Reshaping a nanobody against heterocyst ferredoxin

The target was the heterocyst ferredoxin of Nostoc sp., a small iron-sulfur protein that carries electrons. The site lay along an exposed strand, where valines sat among acidic residues and lysines, and extended onto a short helix.

Target sequence: ASYQVRLINKKQDIDTTIEIDEETTILDGAEENGIELPFSCHSGSCSSCVGKVVEGEVDQSDQIFLDDEQMGKGFALLCVTYPRSNCTIKTHQEPYLA

Starting nanobody: EVQLLESGGGEVQPGGSLRLSCAASGFTFSSRIMSWYRQAPGKQREWVSTIFTDGDTEYAESVKGRFTISRDNAKNTLYLQMSSLRAEDTAVYYCATALYDRDTRTIRAAKYWGQGTLVTVKP

The predicted pose of the binder on its target:
């Protein structure tokens, strides 16, 4: 199934809704739609790609960088995060992680 | 167990204001993301607003500039200040909290829901 994923960030002037398949990461889906998001490792082992879930459901079972407290605050590593519903994601959240 | 109880709904004229409250218990309120959702008769549930643990907020475009979400962690209470109300704002409003599921490593932004409080904006 595919979901409508809204990517937002006021400082980056991003407010765009794109369609991302449930087997495509949010980072990859954004790149396929011409939206450049930050990344480094692509493997869930660093924080460069971190975003924050505003609403909806996502799966990041492959991530290994964020601890449980950070994930409970809504943070997600978009390079290994898959949509599981229509959702809204704040991008470029690394400065707020620590 | 998570319990959420909305209050403050009622009837109001167009252009009016209401303040909704949500009393929360059964979890550490200050460590949880909180949201408001609404459901008009015959419609699907619609996200309204979210407030994060650091106080950051986001709003649906349909309410931006008219609604303000806030929280009082000392009172375990979530608020929604609604102003400039319109007929299309008529709905049952629900307070919700997210769950991070450790076993599946999923985030469900609206896992637990309250009973709702009805807001009616008269024509």
């Amino acid at each position: 199934a595919s979901y409508q994923v809204r990517l937002i960030n006021k400082k980056q002037d991003i407010d765009t809704t794109i369609e991302i398949d449930e087997e495509t990461t949010i980072l990859d889906g954004a790149e396929e739609n011409g939206i450049e998001l930050p990344f480094s490792c692509h493997s869930g082992s660093c924080s460069s790609c971190v975003g924050k879930v505003v609403e909806g459901e996502v799966d990041q079972s492959d991530q290994i960088f964020l601890d449980d407290e950070q994930m409970g605050k809504g943070f997600a590593l978009l390079c290994v995060t898959y949509p599981r519903s229509n959702c809204t994601i704040k991008t470029h959240q690394e400065p707020y992680l620590a | 167990e998570v319990q959420l109880l909305e209050s403050g709904g009622g009837e109001v004229q167009p252009g009016g204001s209401l303040r909704l409250s949500c009393a929360a218990s059964g979890f550490t309120f200050s460590s949880r993301i909180m949201s408001w959702y609404r459901q008009a008769p015959g419609k699907q549930r619609e996200w309204v607003s979210t407030i994060f643990t650091d106080g950051d907020t986001e709003y649906a475009e349909s309410v931006k500039g008219r609604f303000t979400i806030s929280r009082d962690n000392a009172k375990n209470t979530l608020y929604l200040q609604m102003s400039s109300l319109r007929a299309e704002d008529t709905a049952v409003y629900y307070c919700a909290t997210a769950l991070y599921d450790r076993d599946t490593r999923t985030i469900r932004a609206a896992k637990y829901w309250g009973q709702g409080t009805l807001v009616t904006v008269k024509p």

All structures and outcomes here were computed, and none was measured. Residues are numbered sequentially along each chain, without an antibody numbering scheme.

At the start, the nanobody's CDR3 loop formed backbone hydrogen bonds with target Gly56, Val58 and Gln60, while its Tyr100 rested on the helix. CDR2 covered target Val54 and paired with target Lys52 and Lys90. Each step altered the best design so far, called the baseline.

With the starting nanobody as the baseline, Thr106Trp slightly raised predicted affinity. This CDR3 threonine had rested against target Asp59. Tryptophan kept that contact, added a hydrogen bond to the aspartate and reached target Arg84, so its broad ring probably made better use of the nearby surface. Binder framework residue Tyr37 also met target Glu55. The substitution was kept.

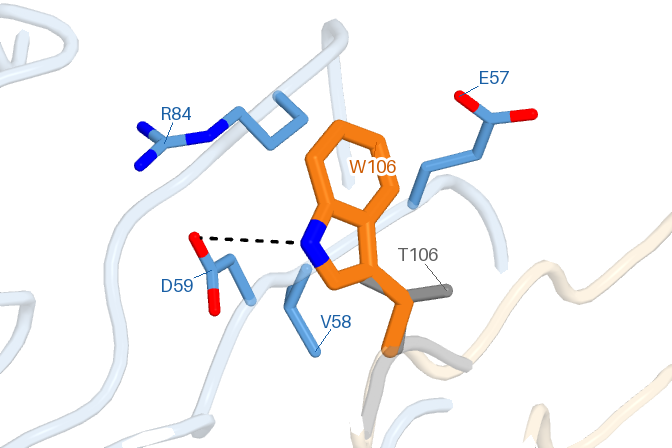
Thr106Trp near target Asp59 and Arg84, with the old side chain gray, the new one orange and target residues blue. These views use one predicted model apiece and draw its polar contacts as dashes; the description keeps to bonds found in a majority of the models.

Engineered into the baseline, Glu58Gln + Trp106Gln + Ile107Tyr roughly preserved predicted binding. In CDR2, Gln58 still touched target Ile8 and Val54 but lost the salt bridge to Lys90. In CDR3, Gln106 retained only packing against target Asp59, while Tyr107 held the backbone bond to target Val58. The site seemed to tolerate these changes together, but none was carried forward.

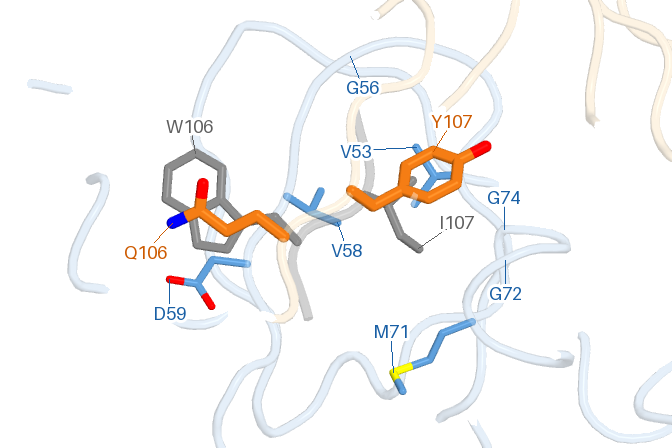
Ile107Tyr and Trp106Gln beside target Val53, Val58, Asp59 and Gly74.

The Ile33Glu + Thr50Trp + Phe52Thr variant was predicted to be a far worse binder than the baseline. Binder Ile33 in CDR1 had touched target Lys73. In CDR2, Thr50 had hydrogen-bonded to the backbone of target Val54, and Phe52 had covered target Lys52, Val53 and Val54. The variant could not be placed reliably. Losing the aromatic cover while adding bulk next door may have spoiled the fit.

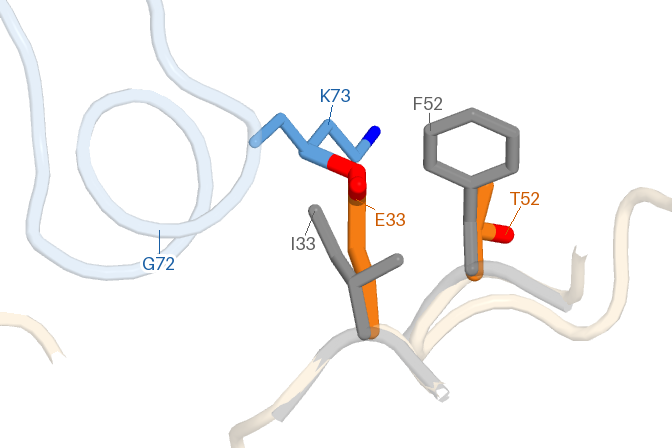
Phe52Thr and Ile33Glu with target Gly72 and Lys73, the old binder laid onto the new pose.

Glu58Trp + Tyr100Asp + Ile107Lys sharply lowered predicted affinity. Again, no trustworthy complex emerged, though the old contacts suggested hazards. Tryptophan removed the salt bridge to target Lys90, aspartate put a negative charge where tyrosine had bonded to target Asp68, and lysine brought a charge to the nonpolar patch at target Val53, Val58 and Gly74. Their separate costs were unknown.

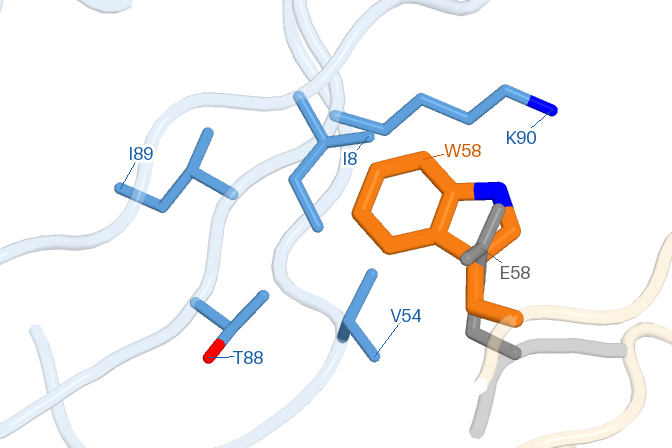
Glu58Trp near target Ile8, Val54 and Lys90.

The Ala109Tyr substitution left modelled binding about unchanged. The CDR3 alanine had touched target Glu55 and Gly56. Tyrosine kept the backbone bond to Gly56, spread onto target Val53 and Val54, and hydrogen-bonded to the Val53 backbone. However, binder Tyr37, Tyr100 and Ile107 each lost some packing, which may have cancelled the gain. Alanine stayed.

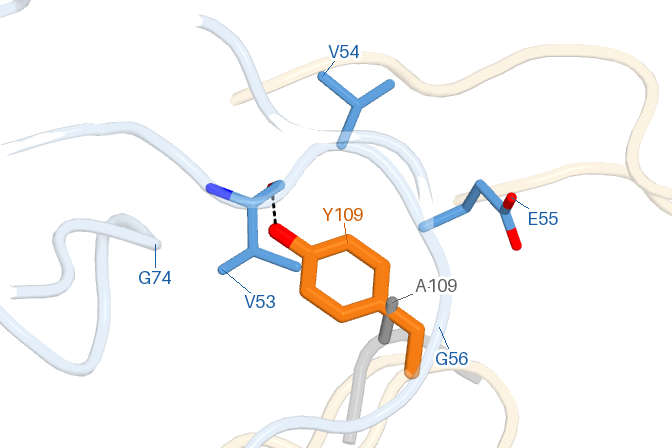
Ala109Tyr alongside target Val53, Val54, Glu55 and Gly56.

The Glu58Leu variant was a far worse binder than the baseline in the predictions. Glutamate had lain against target Ile8, Val54 and Lys90, pairing with the lysine's charge. Leucine could not form that salt bridge, yet glutamine had given it up earlier, alongside other substitutions, without evident harm. With no dependable structure for the variant, the size of the loss went unexplained.

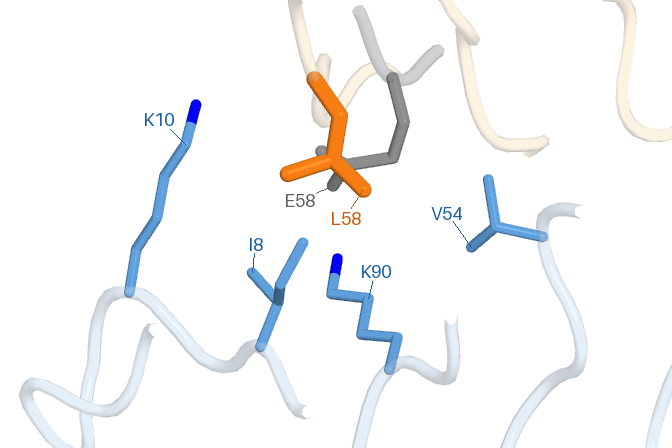
Glu58Leu among target Ile8, Lys10, Val54 and Lys90.

Ser35Glu + Ala109His kept computed affinity near baseline. Position 35 in CDR1 only grazed target Val54 with either side chain. His109 reached beyond alanine to hydrogen-bond with the backbones of target Val53 and Val54, and binder Asp54 gained a salt bridge to target Lys52. Losses elsewhere, including the hydrogen bond from binder Trp106 to target Asp59, may have offset these additions. Neither substitution was kept.

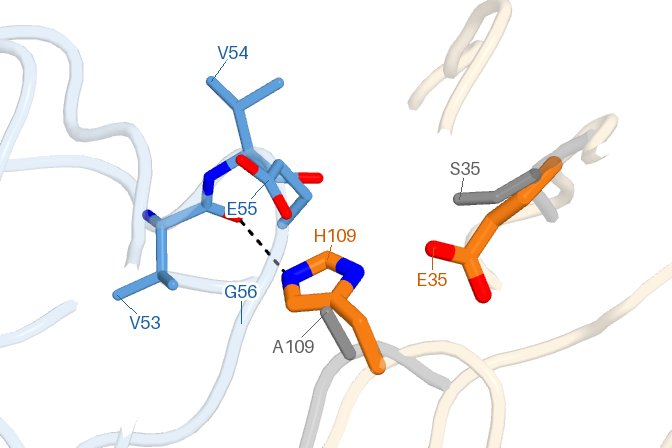
Ala109His and Ser35Glu with target Val53 through Gly56.

Built into the baseline, Trp106Ile + Ile107Leu + Ala109Ile greatly tightened predicted binding. Ile106 lay against target Glu57 and Asp59, giving up tryptophan's hydrogen bond and its reach to Arg84. Leu107 stayed on target Val53 and Gly74, and Ile109 extended onto target Val53 and Val54, which alanine had not covered. The backbone bonds to target Gly56 and Val58 survived.

Medium-sized aliphatic side chains plausibly buried the strand's nonpolar surface without disturbing that pairing. The step did not separate their contributions, and all three entered the baseline.

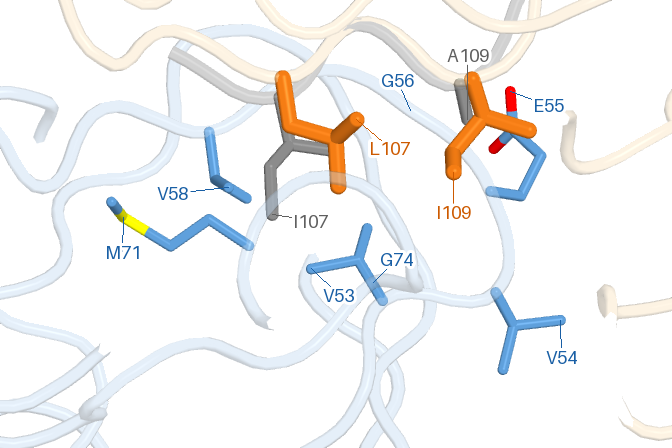
Ile107Leu and Ala109Ile beside target Val53, Val54, Val58 and Gly74.

The Glu58Val variant was predicted to be a slightly better binder than this new baseline. The binder's valine touched only target Val54, giving up Ile8 and the Lys90 salt bridge, and binder Arg105 lost its backbone bond to target Gln60. These contacts did not explain the gain. A compact, beta-branched residue may have suited the position better than leucine, although the two were tried with different CDR3 sequences. Valine was carried forward.

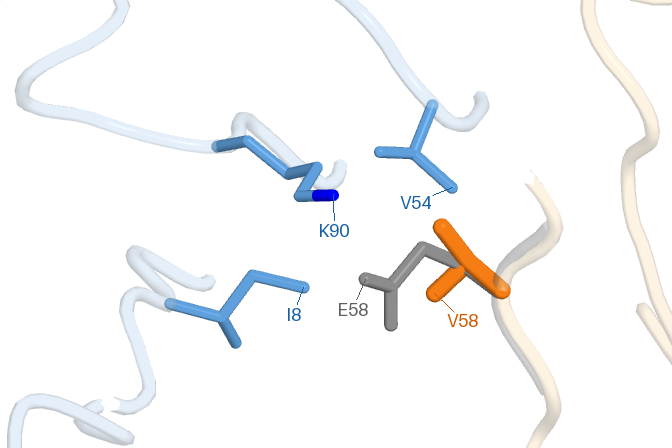
Glu58Val facing target Ile8, Val54 and Lys90.

Arg102Ser held predicted affinity at about baseline. By now, this CDR3 arginine formed a salt bridge with Asp68 on the target helix, which serine scarcely reached. Exposed charge pairs often contribute little because water competes for both partners, and gains elsewhere, including a salt bridge from binder Glu61 to target Arg6, may have compensated. The baseline was unchanged.

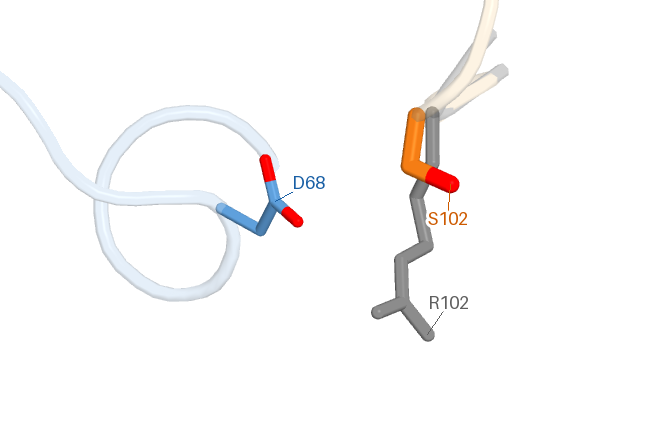
Arg102Ser next to target Asp68.

Introducing Arg105Gly + Leu107Ile slightly loosened modelled binding. Arg105 in CDR3 had touched target Ser61 and Met71 and bonded to the Gln63 backbone, whereas glycine made a backbone bond to target Gln60. Ile107 had the same partners as leucine, but binder Tyr100 lost its hydrogen bond to target Asp68 and its contact with Gly72. Either substitution could have caused the dip, and the pair was set aside.

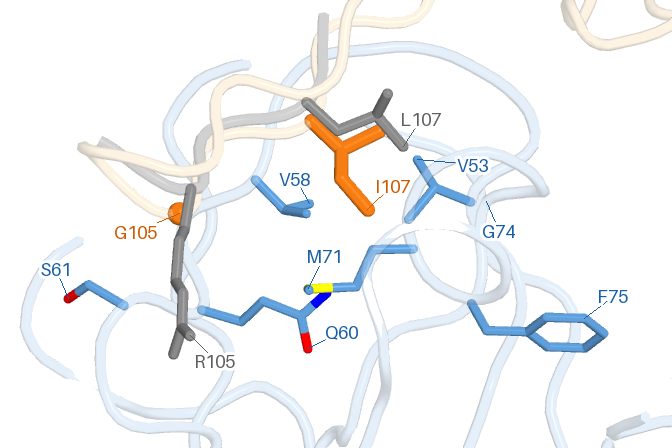
Leu107Ile and Arg105Gly near target Val53, Val58, Gln60, Ser61 and Met71.

The Phe52Asp + Thr53Glu + Tyr100Thr variant was computed to be a far worse binder than the baseline. Both new CDR2 acids formed salt bridges with target Lys52, and Asp52 also paired with Lys90. However, phenylalanine's cover over target Val53 and Val54 vanished, and Thr100 retained only Met71 on the target helix. Binder Tyr37 and Trp47 lost contacts too. The added charge pairs were apparently a poor exchange for aromatic packing.

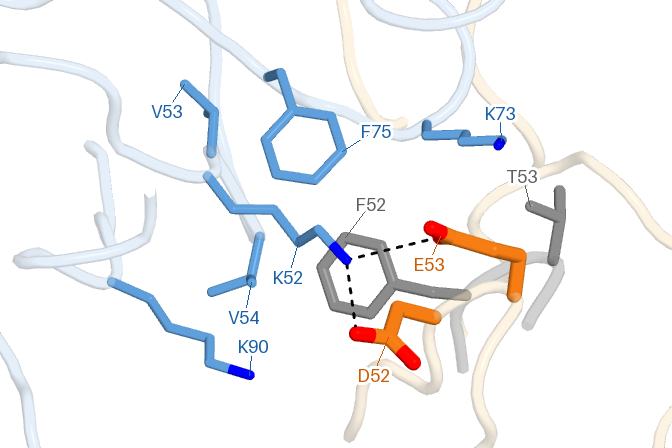
Phe52Asp and Thr53Glu around target Lys52, Val54, Lys73 and Lys90.

Relative to the baseline, Thr104Leu + Ile109Tyr greatly lowered predicted affinity. Thr104 in CDR3 had only brushed target Asp59 and Ser61, and leucine found no stable partner. Tyr109 still covered target Val53, Val54 and Glu55, but its backbone bonded to Glu57 in place of Gly56, while binder Phe52 lost contact with target Val53. The loop may have shifted. Tyrosine had earlier matched alanine here, so the cost could have come from losing isoleucine, adding leucine or both.

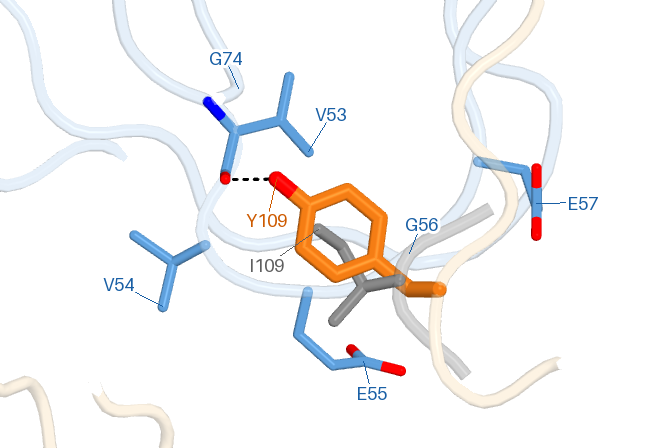
Ile109Tyr along target Val53 through Glu57.

Engineered together into the baseline, Arg102Ser + Arg105Gly tightened predicted binding. Ser102 gave up the salt bridge to target Asp68, and Gly105 traded arginine's contacts for the backbone bond to target Gln60. Binder Tyr100 also lost its hydrogen bond to target Asp68. Both substitutions were kept.

Since Arg102Ser alone had been neutral, glycine appeared to supply the benefit, at least alongside serine, perhaps by letting the backbone settle against the target. That also hinted that Leu107Ile had been the liability in the earlier pairing with glycine.

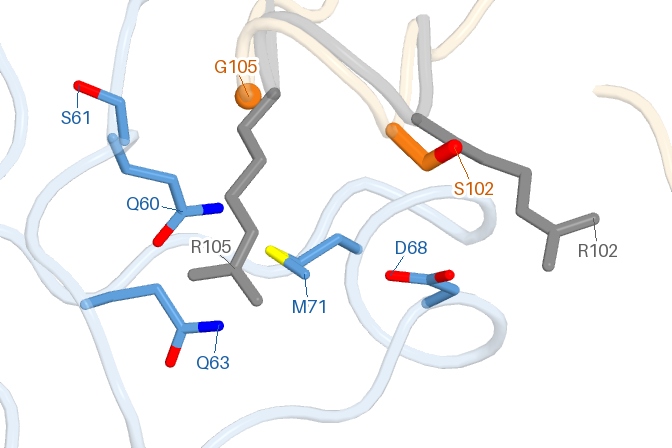
Arg105Gly and Arg102Ser with target Gln60, Ser61, Gln63, Asp68 and Met71.

The Thr50Ile variant was predicted to be a worse binder than the baseline. Threonine's hydroxyl had bonded to the backbone of target Val54, whereas isoleucine could only press against that residue. Binder Tyr37 also lost its hydrogen bond to target Glu55. Covering a polar backbone group without offering it a partner was probably costly, and threonine stayed.

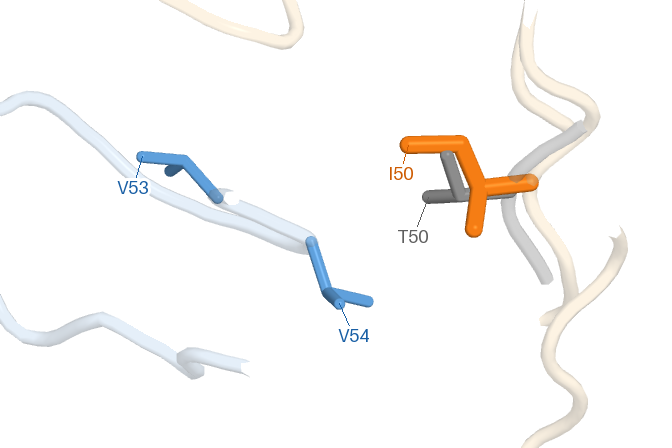
Thr50Ile beside target Val53 and Val54.

Ile106Thr, which restored the starting residue, lowered predicted affinity. Threonine still touched target Asp59 but lost isoleucine's contact with Glu57. This single substitution showed that isoleucine contributed in its own right, probably by lying against the hydrocarbon portion of the glutamate. Isoleucine was retained.

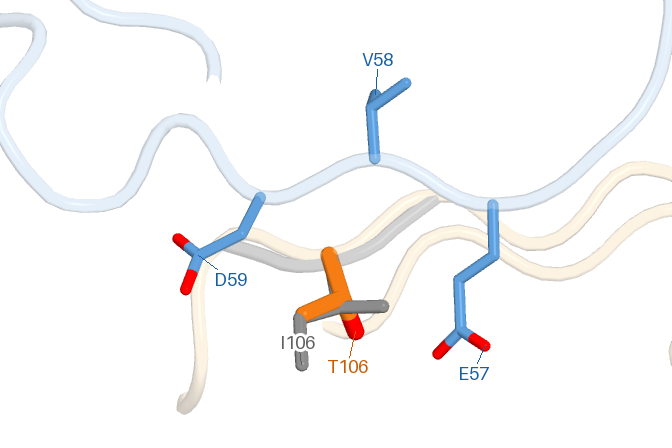
Ile106Thr next to target Glu57, Val58 and Asp59.

The best design overall carried Glu58Val + Arg102Ser + Arg105Gly + Thr106Ile + Ile107Leu + Ala109Ile. It had a confidently modelled interface and was predicted to bind far better than the starting nanobody.

Final sequence: EVQLLESGGGEVQPGGSLRLSCAASGFTFSSRIMSWYRQAPGKQREWVSTIFTDGDTVYAESVKGRFTISRDNAKNTLYLQMSSLRAEDTAVYYCATALYDSDTGILRIAKYWGQGTLVTVKP

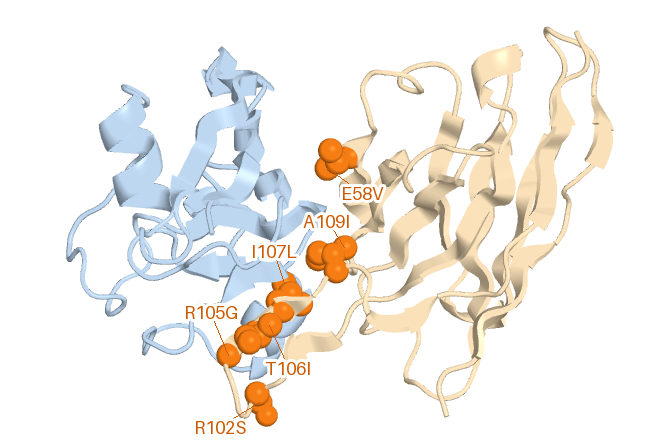
The final complex, with the target pale blue, the binder pale orange and side chains that differ from the start as orange spheres.

The predictions favored a binder whose CDR3 backbone paired with target Gly56, Val58 and Gln60, supported by aliphatic side chains: isoleucine at 106, leucine at 107 and isoleucine at 109. They also favored glycine at binder position 105 together with serine at 102 and, more mildly, valine at 58. Position 50 did better with threonine's hydroxyl facing the target backbone. The best design retained aromatic Phe52 over the target's valines, Tyr100 on its helix and Arg108 paired with target Glu57, although none of these was changed alone.

The predictions argued against leucine at binder position 58, isoleucine at 50, and combinations that replaced the central aromatic or aliphatic residues with charged or small polar ones. Despite the site's many charges, extra salt bridges were no sure route to better predicted binding. Close nonpolar packing around intact backbone hydrogen bonds was the more dependable guide.